Reshaping a minibinder against a CopG family transcriptional regulator

The surface this binder covered, on a bacterial protein annotated as a CopG family transcriptional regulator, consisted largely of loops and short helical segments, with polar side chains and exposed backbone lying among nonpolar patches. All structures here were predicted, and the binding changes came from a model's assessment of those interfaces rather than from measurement.

Target sequence: MNRRTFCLATAVALVGLPLAAHAETLHATLYKNPQCSCCEGYAAYLRNNGFEVDVKATNDLAQISLKTGVPANLQGCHTMFIDGYVVDGHVPVKTLRKLLTEKPAIAGITLPGMPTGSPGMVGKKKGPFTIYAITKDRTAPTVYATE

Starting binder, a helical design of 94 residues: GEEEAERAFEEILKKLPPERRKFLLEDVEWTIRQIELYKKAGLSPEELEQKIESFSNMVAQDLYKEHKEEDLEKLLEMFYKIFMRYLKKLMAEQ

Backbone model:
Amino acid sequence: MNRRTFCLATAVALVGLPLAAHAETLHATLYKNPQCSCCEGYAAYLRNNGFEVDVKATNDLAQISLKTGVPANLQGCHTMFIDGYVVDGHVPVKTLRKLLTEKPAIAGITLPGMPTGSPGMVGKKKGPFTIYAITKDRTAPTVYATE
Amino acid sequence: GEEEAERAFEEILKKLPPERRKFLLEDVEWTIRQIELYKKAGLSPEELEQKIESFSNMVAQDLYKEHKEEDLEKLLEMFYKIFMRYLKKLMAEQ
Repeated sequence: MNRRTFCLATAVALVGLPLAAHAETLHATLYKNPQCSCCEGYAAYLRNNGFEVDVKATNDLAQISLKTGVPANLQGCHTMFIDGYVVDGHVPVKTLRKLLTEKPAIAGITLPGMPTGSPGMVGKKKGPFTIYAITKDRTAPTVYATE
Repeated sequence: GEEEAERAFEEILKKLPPERRKFLLEDVEWTIRQIELYKKAGLSPEELEQKIESFSNMVAQDLYKEHKEEDLEKLLEMFYKIFMRYLKKLMAEQ
């Protein structure tokens, strides 16, 4: 009965069920201010939407953020890396999934300004979120999505 | 203006339990450190002001989530004025 039960009971590990769950396998690394609770809220939001998020607190976020190529004025209070993209600011999961499905030839995306009502932020949404695409050649950012 | 923002901040600090006061002060100190790092990295005054707007939103949100006695918009304005005063002081030291 061990082989039958183990195969069926551990089908999660054996028949690739852990791989299917891990095939959502996009691991994000999120660098944040140690005290930033809205950044923790964003990480929780992503985890509730099927992402694995490794949160790394740092006192030197500026050094990390400046290396991303995201213009400083379009950066938020954390910097996230996922599937070779930089994702800055509290980008809603719909647009994040669009990015990861389309895999455009860009450096990343950003939702600037830390607007109220964006994922992980309190307060009421006061208008559409404009998410910008950041190119690898540092040309002017373009609108990637509006939410 | 800025003097009123600093007095409002001191009044909030007096109202907070010691552990929350320490948390808030650490959040503010971290923000100041980032302003210094971005200035050292060569950001323009306009770029630094935009960063301060974002950081002020972060700090105000962190306080508001646990201390809802204050209006969120007033907290945003208060922290913006505090950090802008600090930036002006940094620029004057050049």

Initially, the binder's second helix ran past target Asn33 to Gln35 and Thr58 to Ala62, while its third helix reached target Ser37, Asn73, Met114 and Val122. Each mutant was built on the best design so far and compared with it.

1. With F23N and E26W introduced, the predicted affinity fell. Binder Phe23 and Glu26 had both rested against target Gln35, with Glu26 also hydrogen bonding to it. The mutant could not be placed reliably, so neither the loss of one aromatic ring nor the arrival of a bulkier one could be blamed individually.

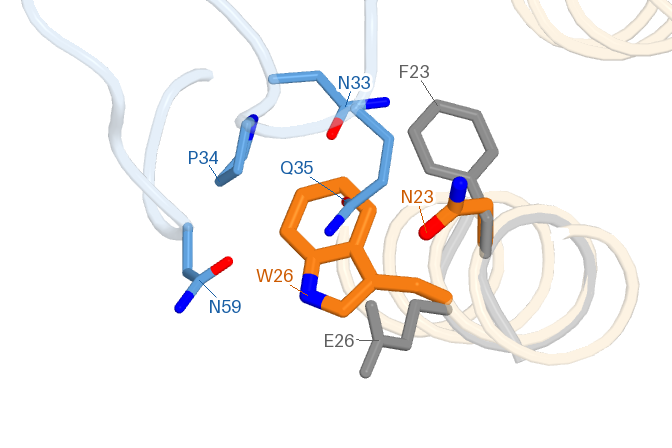
F23N and E26W, overlaid on the earlier pose near target Asn33, Pro34, Gln35 and Asn59, with old side chains gray, new ones orange and target residues blue. The close-ups each come from a single predicted structure, whose polar contacts are dashed; a bond that most other predictions lack is treated as absent in the text.

2. The E26K mutant's computed affinity was higher than that of the starting design. Binder Lys26 gave up the glutamate's hydrogen bond to target Gln35 but still lay against that residue. The contacts did not explain the gain, though the reversed charge may have suited the surroundings. Lys26 was carried forward.

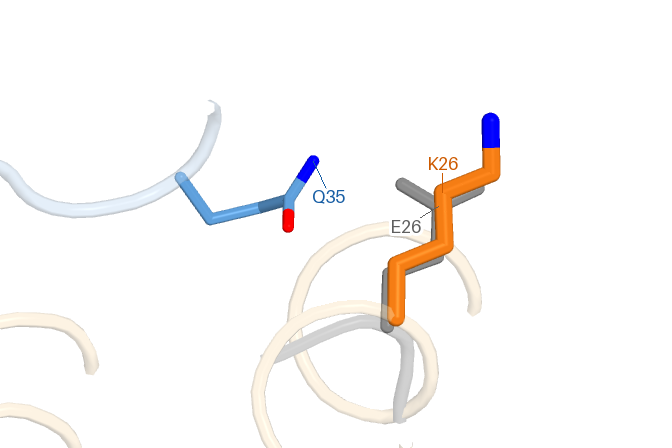
E26K beside target Gln35.

3. With N57S, modelled binding came out about equal to that of the best design so far. On the third helix, binder Asn57 had leaned on target Met114, whereas serine hydrogen bonded to that residue's backbone. One small polar side chain apparently served as well as the other, and Asn57 stayed.

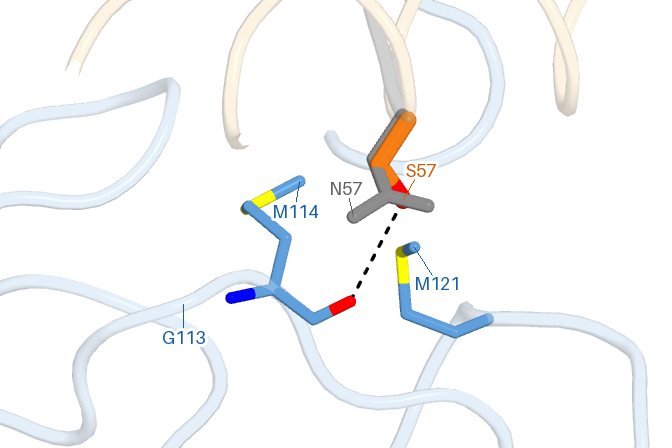
N57S near target Gly113, Met114 and Met121.

4. With D27Q and Y38W, the predicted association deteriorated. Binder Gln27 traded the aspartate's hydrogen bond to target Asn33 for one to the backbone of target Gln35. Binder Tyr38 had touched target Ala62 and Leu66 and hydrogen bonded to Gln75, but tryptophan, larger and lacking the hydroxyl, made no lasting contact. That loss was a plausible cause, although it was not tested alone.

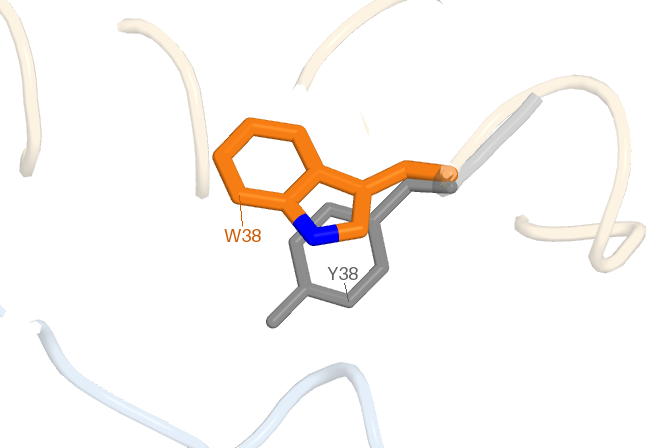
Y38W, with the old binder overlaid on the new pose and no target residue near enough to draw.

5. Once Q34N was introduced, the predicted affinity fell sharply. Binder Gln34, on the second helix, had hydrogen bonded to the backbone of target Asn59, Leu61 and Ala62. Asparagine offers the same amide on a chain one carbon shorter, and it only grazed Ala62. Binder Lys26 and Asp27 also lost their contacts with target Gln35, suggesting that the glutamine's reach had helped seat this helix.

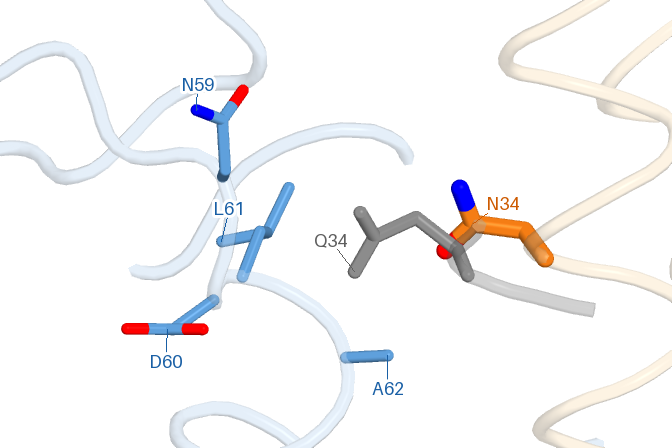
Q34N near target Asn59, Asp60, Leu61 and Ala62.

6. The mutant carrying V28A, D62E and Y86F had a much lower computed affinity than the best design so far. Binder Asp62 had sat against target Cys36 and hydrogen bonded to both the side chain and backbone of Ser37. The longer glutamate kept only the side-chain bond, perhaps fitting this site less closely. Binder positions 28 and 86 had no stable target contact before or after, but could have mattered through the fold.

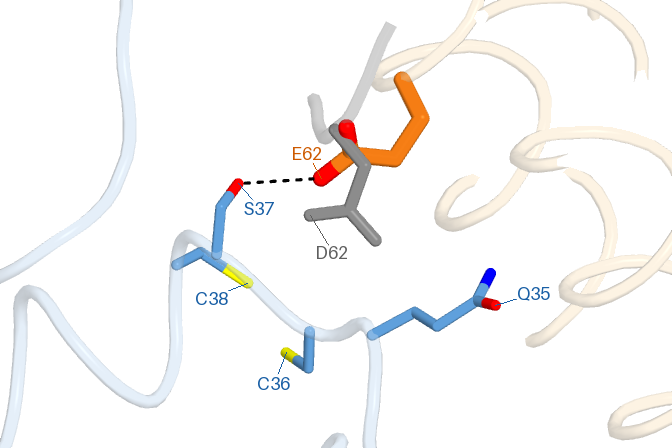
D62E near target Gln35, Cys36, Ser37 and Cys38.

7. With F23E and L43F, modelled binding came out far weaker. In the binder's loop, Phe43 kept the leucine's contact with target Ala72 and also reached Leu66. However, binder Glu23 did not hold on to target Gln35 as the phenylalanine had, and binder Asp27 lost its hydrogen bond to target Asn33. Added nonpolar contact at one end may have failed to offset loosening at the other.

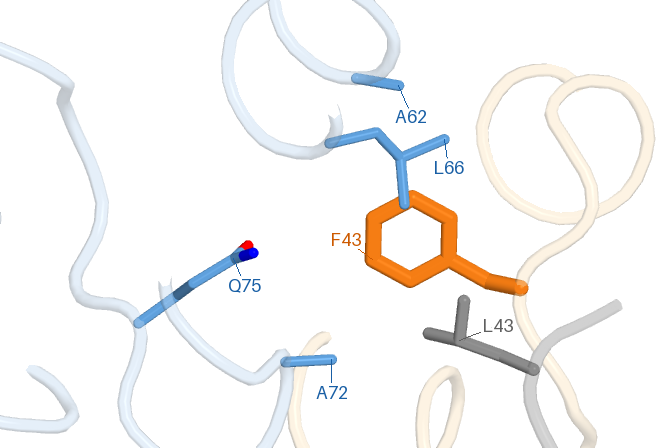
L43F near target Ala62, Leu66, Ala72 and Gln75.

8. With F23R, Q34K and L72F, the predicted association deteriorated badly. No dependable pose emerged. The substitutions removed the binder's ring at target Gln35, replaced the amide that bonded to the backbone around target Leu61, and enlarged a fourth-helix residue that had only brushed target Val122. Lysine cannot both donate and accept hydrogen bonds as glutamine does, but its share of the loss was unknown.

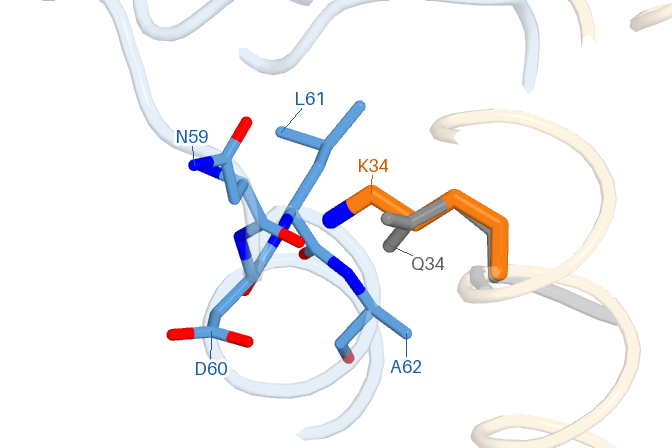
Q34K, overlaid on the earlier pose near target Asn59, Asp60, Leu61 and Ala62.

9. With Q50N, D62G and K65Y introduced, the predicted affinity dropped steeply. Binder Gln50, Asp62 and Lys65, all on the third helix, had engaged target Asn73, Ser37 and Val122, respectively. The new contacts were uncertain because the mutant had no convincing placement. Glycine has no side chain to bond with target Ser37 and tends to destabilize helices, which may have contributed.

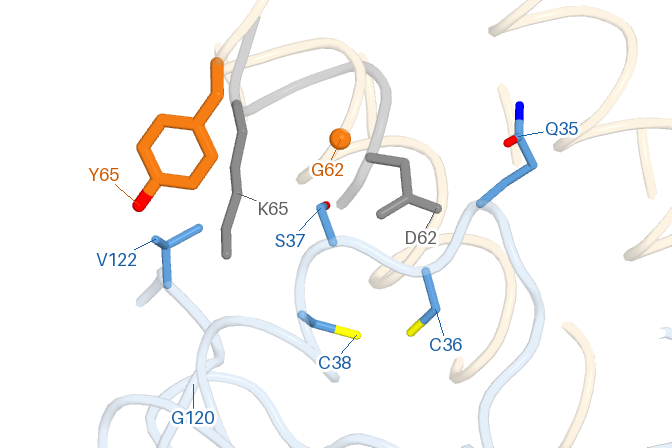
D62G and K65Y near target Gln35, Cys36, Ser37, Cys38, Gly120 and Val122.

10. For the D27Q, R33K and Q50E mutant, computed affinity was lower than for the best design so far. Binder Gln27 again bonded to the backbone of target Gln35. Binder Lys33 lost the arginine's salt bridge with target Asp60 and hydrogen bond to the Asn59 backbone, while binder Glu50 let go of target Asn73. Keeping a positive charge at position 33 had not preserved its contacts, possibly because lysine is shorter and has fewer hydrogen-bond donors.

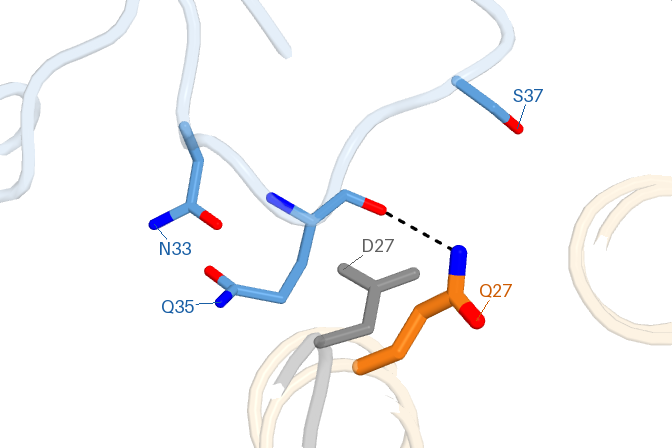
D27Q near target Asn33, Gln35 and Ser37.

11. With Q61I, modelled binding came out weaker. Like the glutamine before it, binder Ile61 nestled against target Met121 and Val122, but it could not hydrogen bond to the Val122 backbone. Although those neighbors were nonpolar, the site seemed to reward a side chain that could also satisfy their backbone.

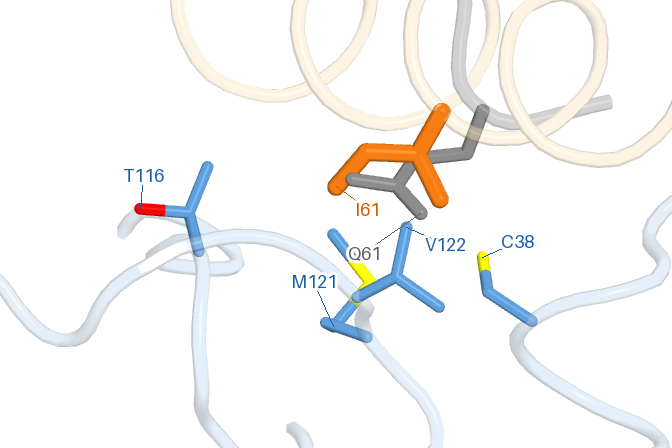
Q61I near target Cys38, Thr116, Met121 and Val122.

12. With F23K and K39A, the predicted association worsened. Binder Lys23 scarcely reached target Gln35, and hydrogen bonds from binder Asp27, Trp30 and Arg33 disappeared along the same helix. Binder position 39 had no persistent target contact in either form. Losing the flat ring at position 23 was thus the likelier explanation, though an indirect effect of Ala39 remained possible.

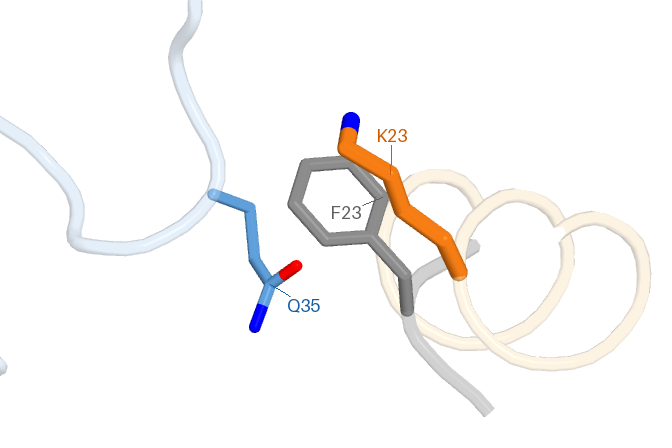
F23K beside target Gln35.

13. With D27Q, Q50K and Q61D introduced, the predicted affinity rose. Binder Gln27 bonded to the backbone of target Gln35, binder Lys50 gave up the glutamine's hold on target Asn73, and binder Asp61 retained both the contact with target Met121 and Val122 and the Val122 backbone bond. The pose shifted: binder Trp30 left target Thr58 and Asn59 and met Gln35, while binder Lys51 and Ser54 gained contacts with target Ala72 and Gly113, respectively. The benefit could not be assigned to one substitution, and D27Q had also appeared in two poorer mutants. All three were carried forward.

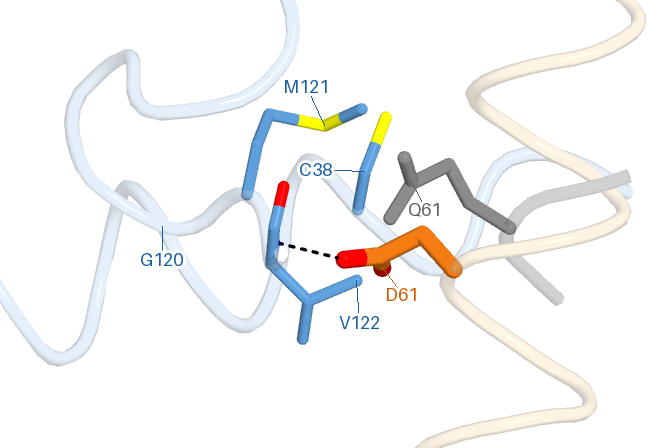
Q61D near target Cys38, Gly120, Met121 and Val122.

14. The F23H, Q27H and N57S mutant had a lower computed affinity than the best design so far. Both binder histidines lay against target Gln35, but His27 lacked the glutamine's backbone hydrogen bond. Binder Ser57 touched target Met114 without the backbone bond that Asn57 made in this pose. These lost bonds might account for the decline, although N57S alone had been neutral in the earlier design.

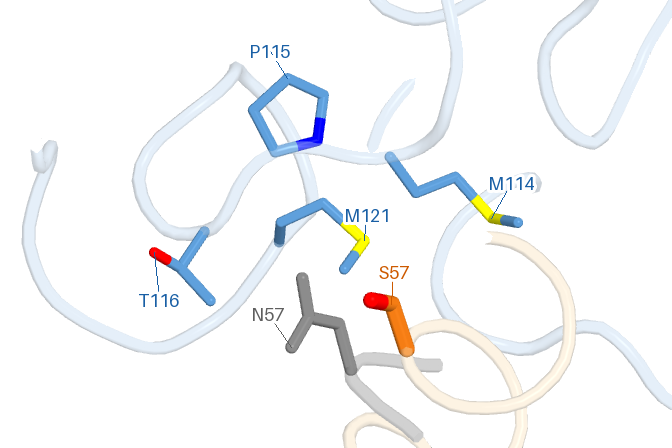
N57S near target Met114, Pro115, Thr116 and Met121.

15. With W30F and F55Y, modelled binding came out stronger. The smaller ring of binder Phe30 still rested on target Asn33 and Gln35, and binder Tyr55 still met target Met114. Binder Leu43 gained a contact with target Asn73. A subtly better fit was possible, but such similar contacts left the improvement largely unexplained. Both substitutions were kept.

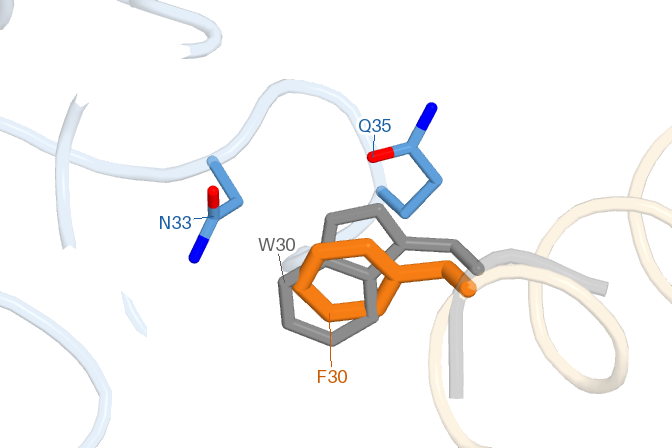
W30F near target Asn33 and Gln35.

16. With K81G, the predicted association held steady. Binder position 81, on the fourth helix, had no sustained contact with the target as either residue, consistent with the lack of effect. Lys81 was retained.

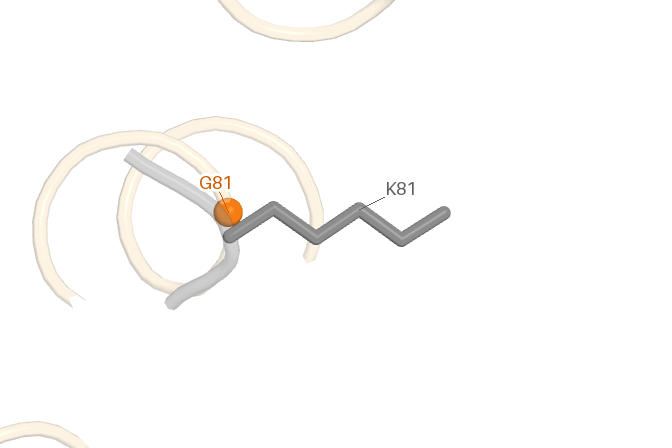
K81G, with no target residue near enough to draw.

The best design overall was mutant 15, which combined E26K, D27Q, W30F, Q50K, F55Y and Q61D. Its interface was modelled with confidence, and it was predicted to bind far better than the starting design.

Final binder: GEEEAERAFEEILKKLPPERRKFLLKQVEFTIRQIELYKKAGLSPEELEKKIESYSNMVADDLYKEHKEEDLEKLLEMFYKIFMRYLKKLMAEQ

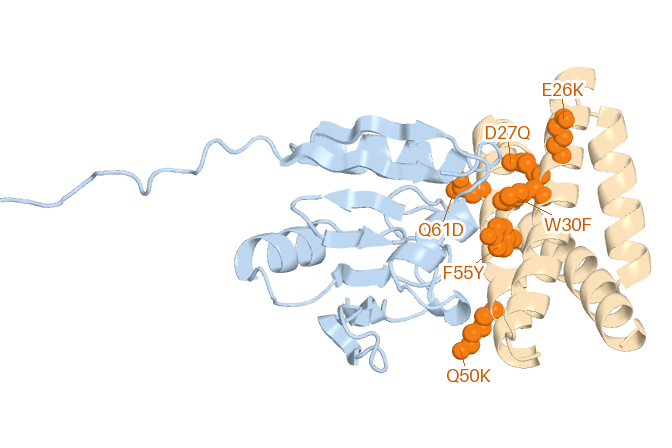
The whole final complex, with the target pale blue, the binder pale orange and side chains that differ from the start as orange spheres.

For this target, the predictions favored aromatic rings at binder positions 23 and 30 against target Gln35, with Gln27 bonding to its backbone. Every mutant that replaced Phe23 fared worse, though none did so in isolation. Toward the other end of the interface, binder Tyr38 and Lys51 supplied hydrogen bonds to target Gln75, and binder Glu47 to target Asn73. Along the third helix, the favored design covered target Met114 with binder Tyr55 and Met58, placed a small polar residue at 57, and offered short polar side chains to the target's Val122 backbone and Ser37 through binder Asp61 and Asp62.

The predictions most clearly argued against a purely nonpolar residue at binder position 61 and against shortening binder Gln34, although the latter was tested only before the pose shifted and Gln34 made no steady contact in the final complex. More tentatively, they disfavored charged residues at binder position 23, tryptophan at 38, and lengthening or removing the side chain at 62. Overall, they favored side chains that covered the target's loops while still pairing with their exposed backbone.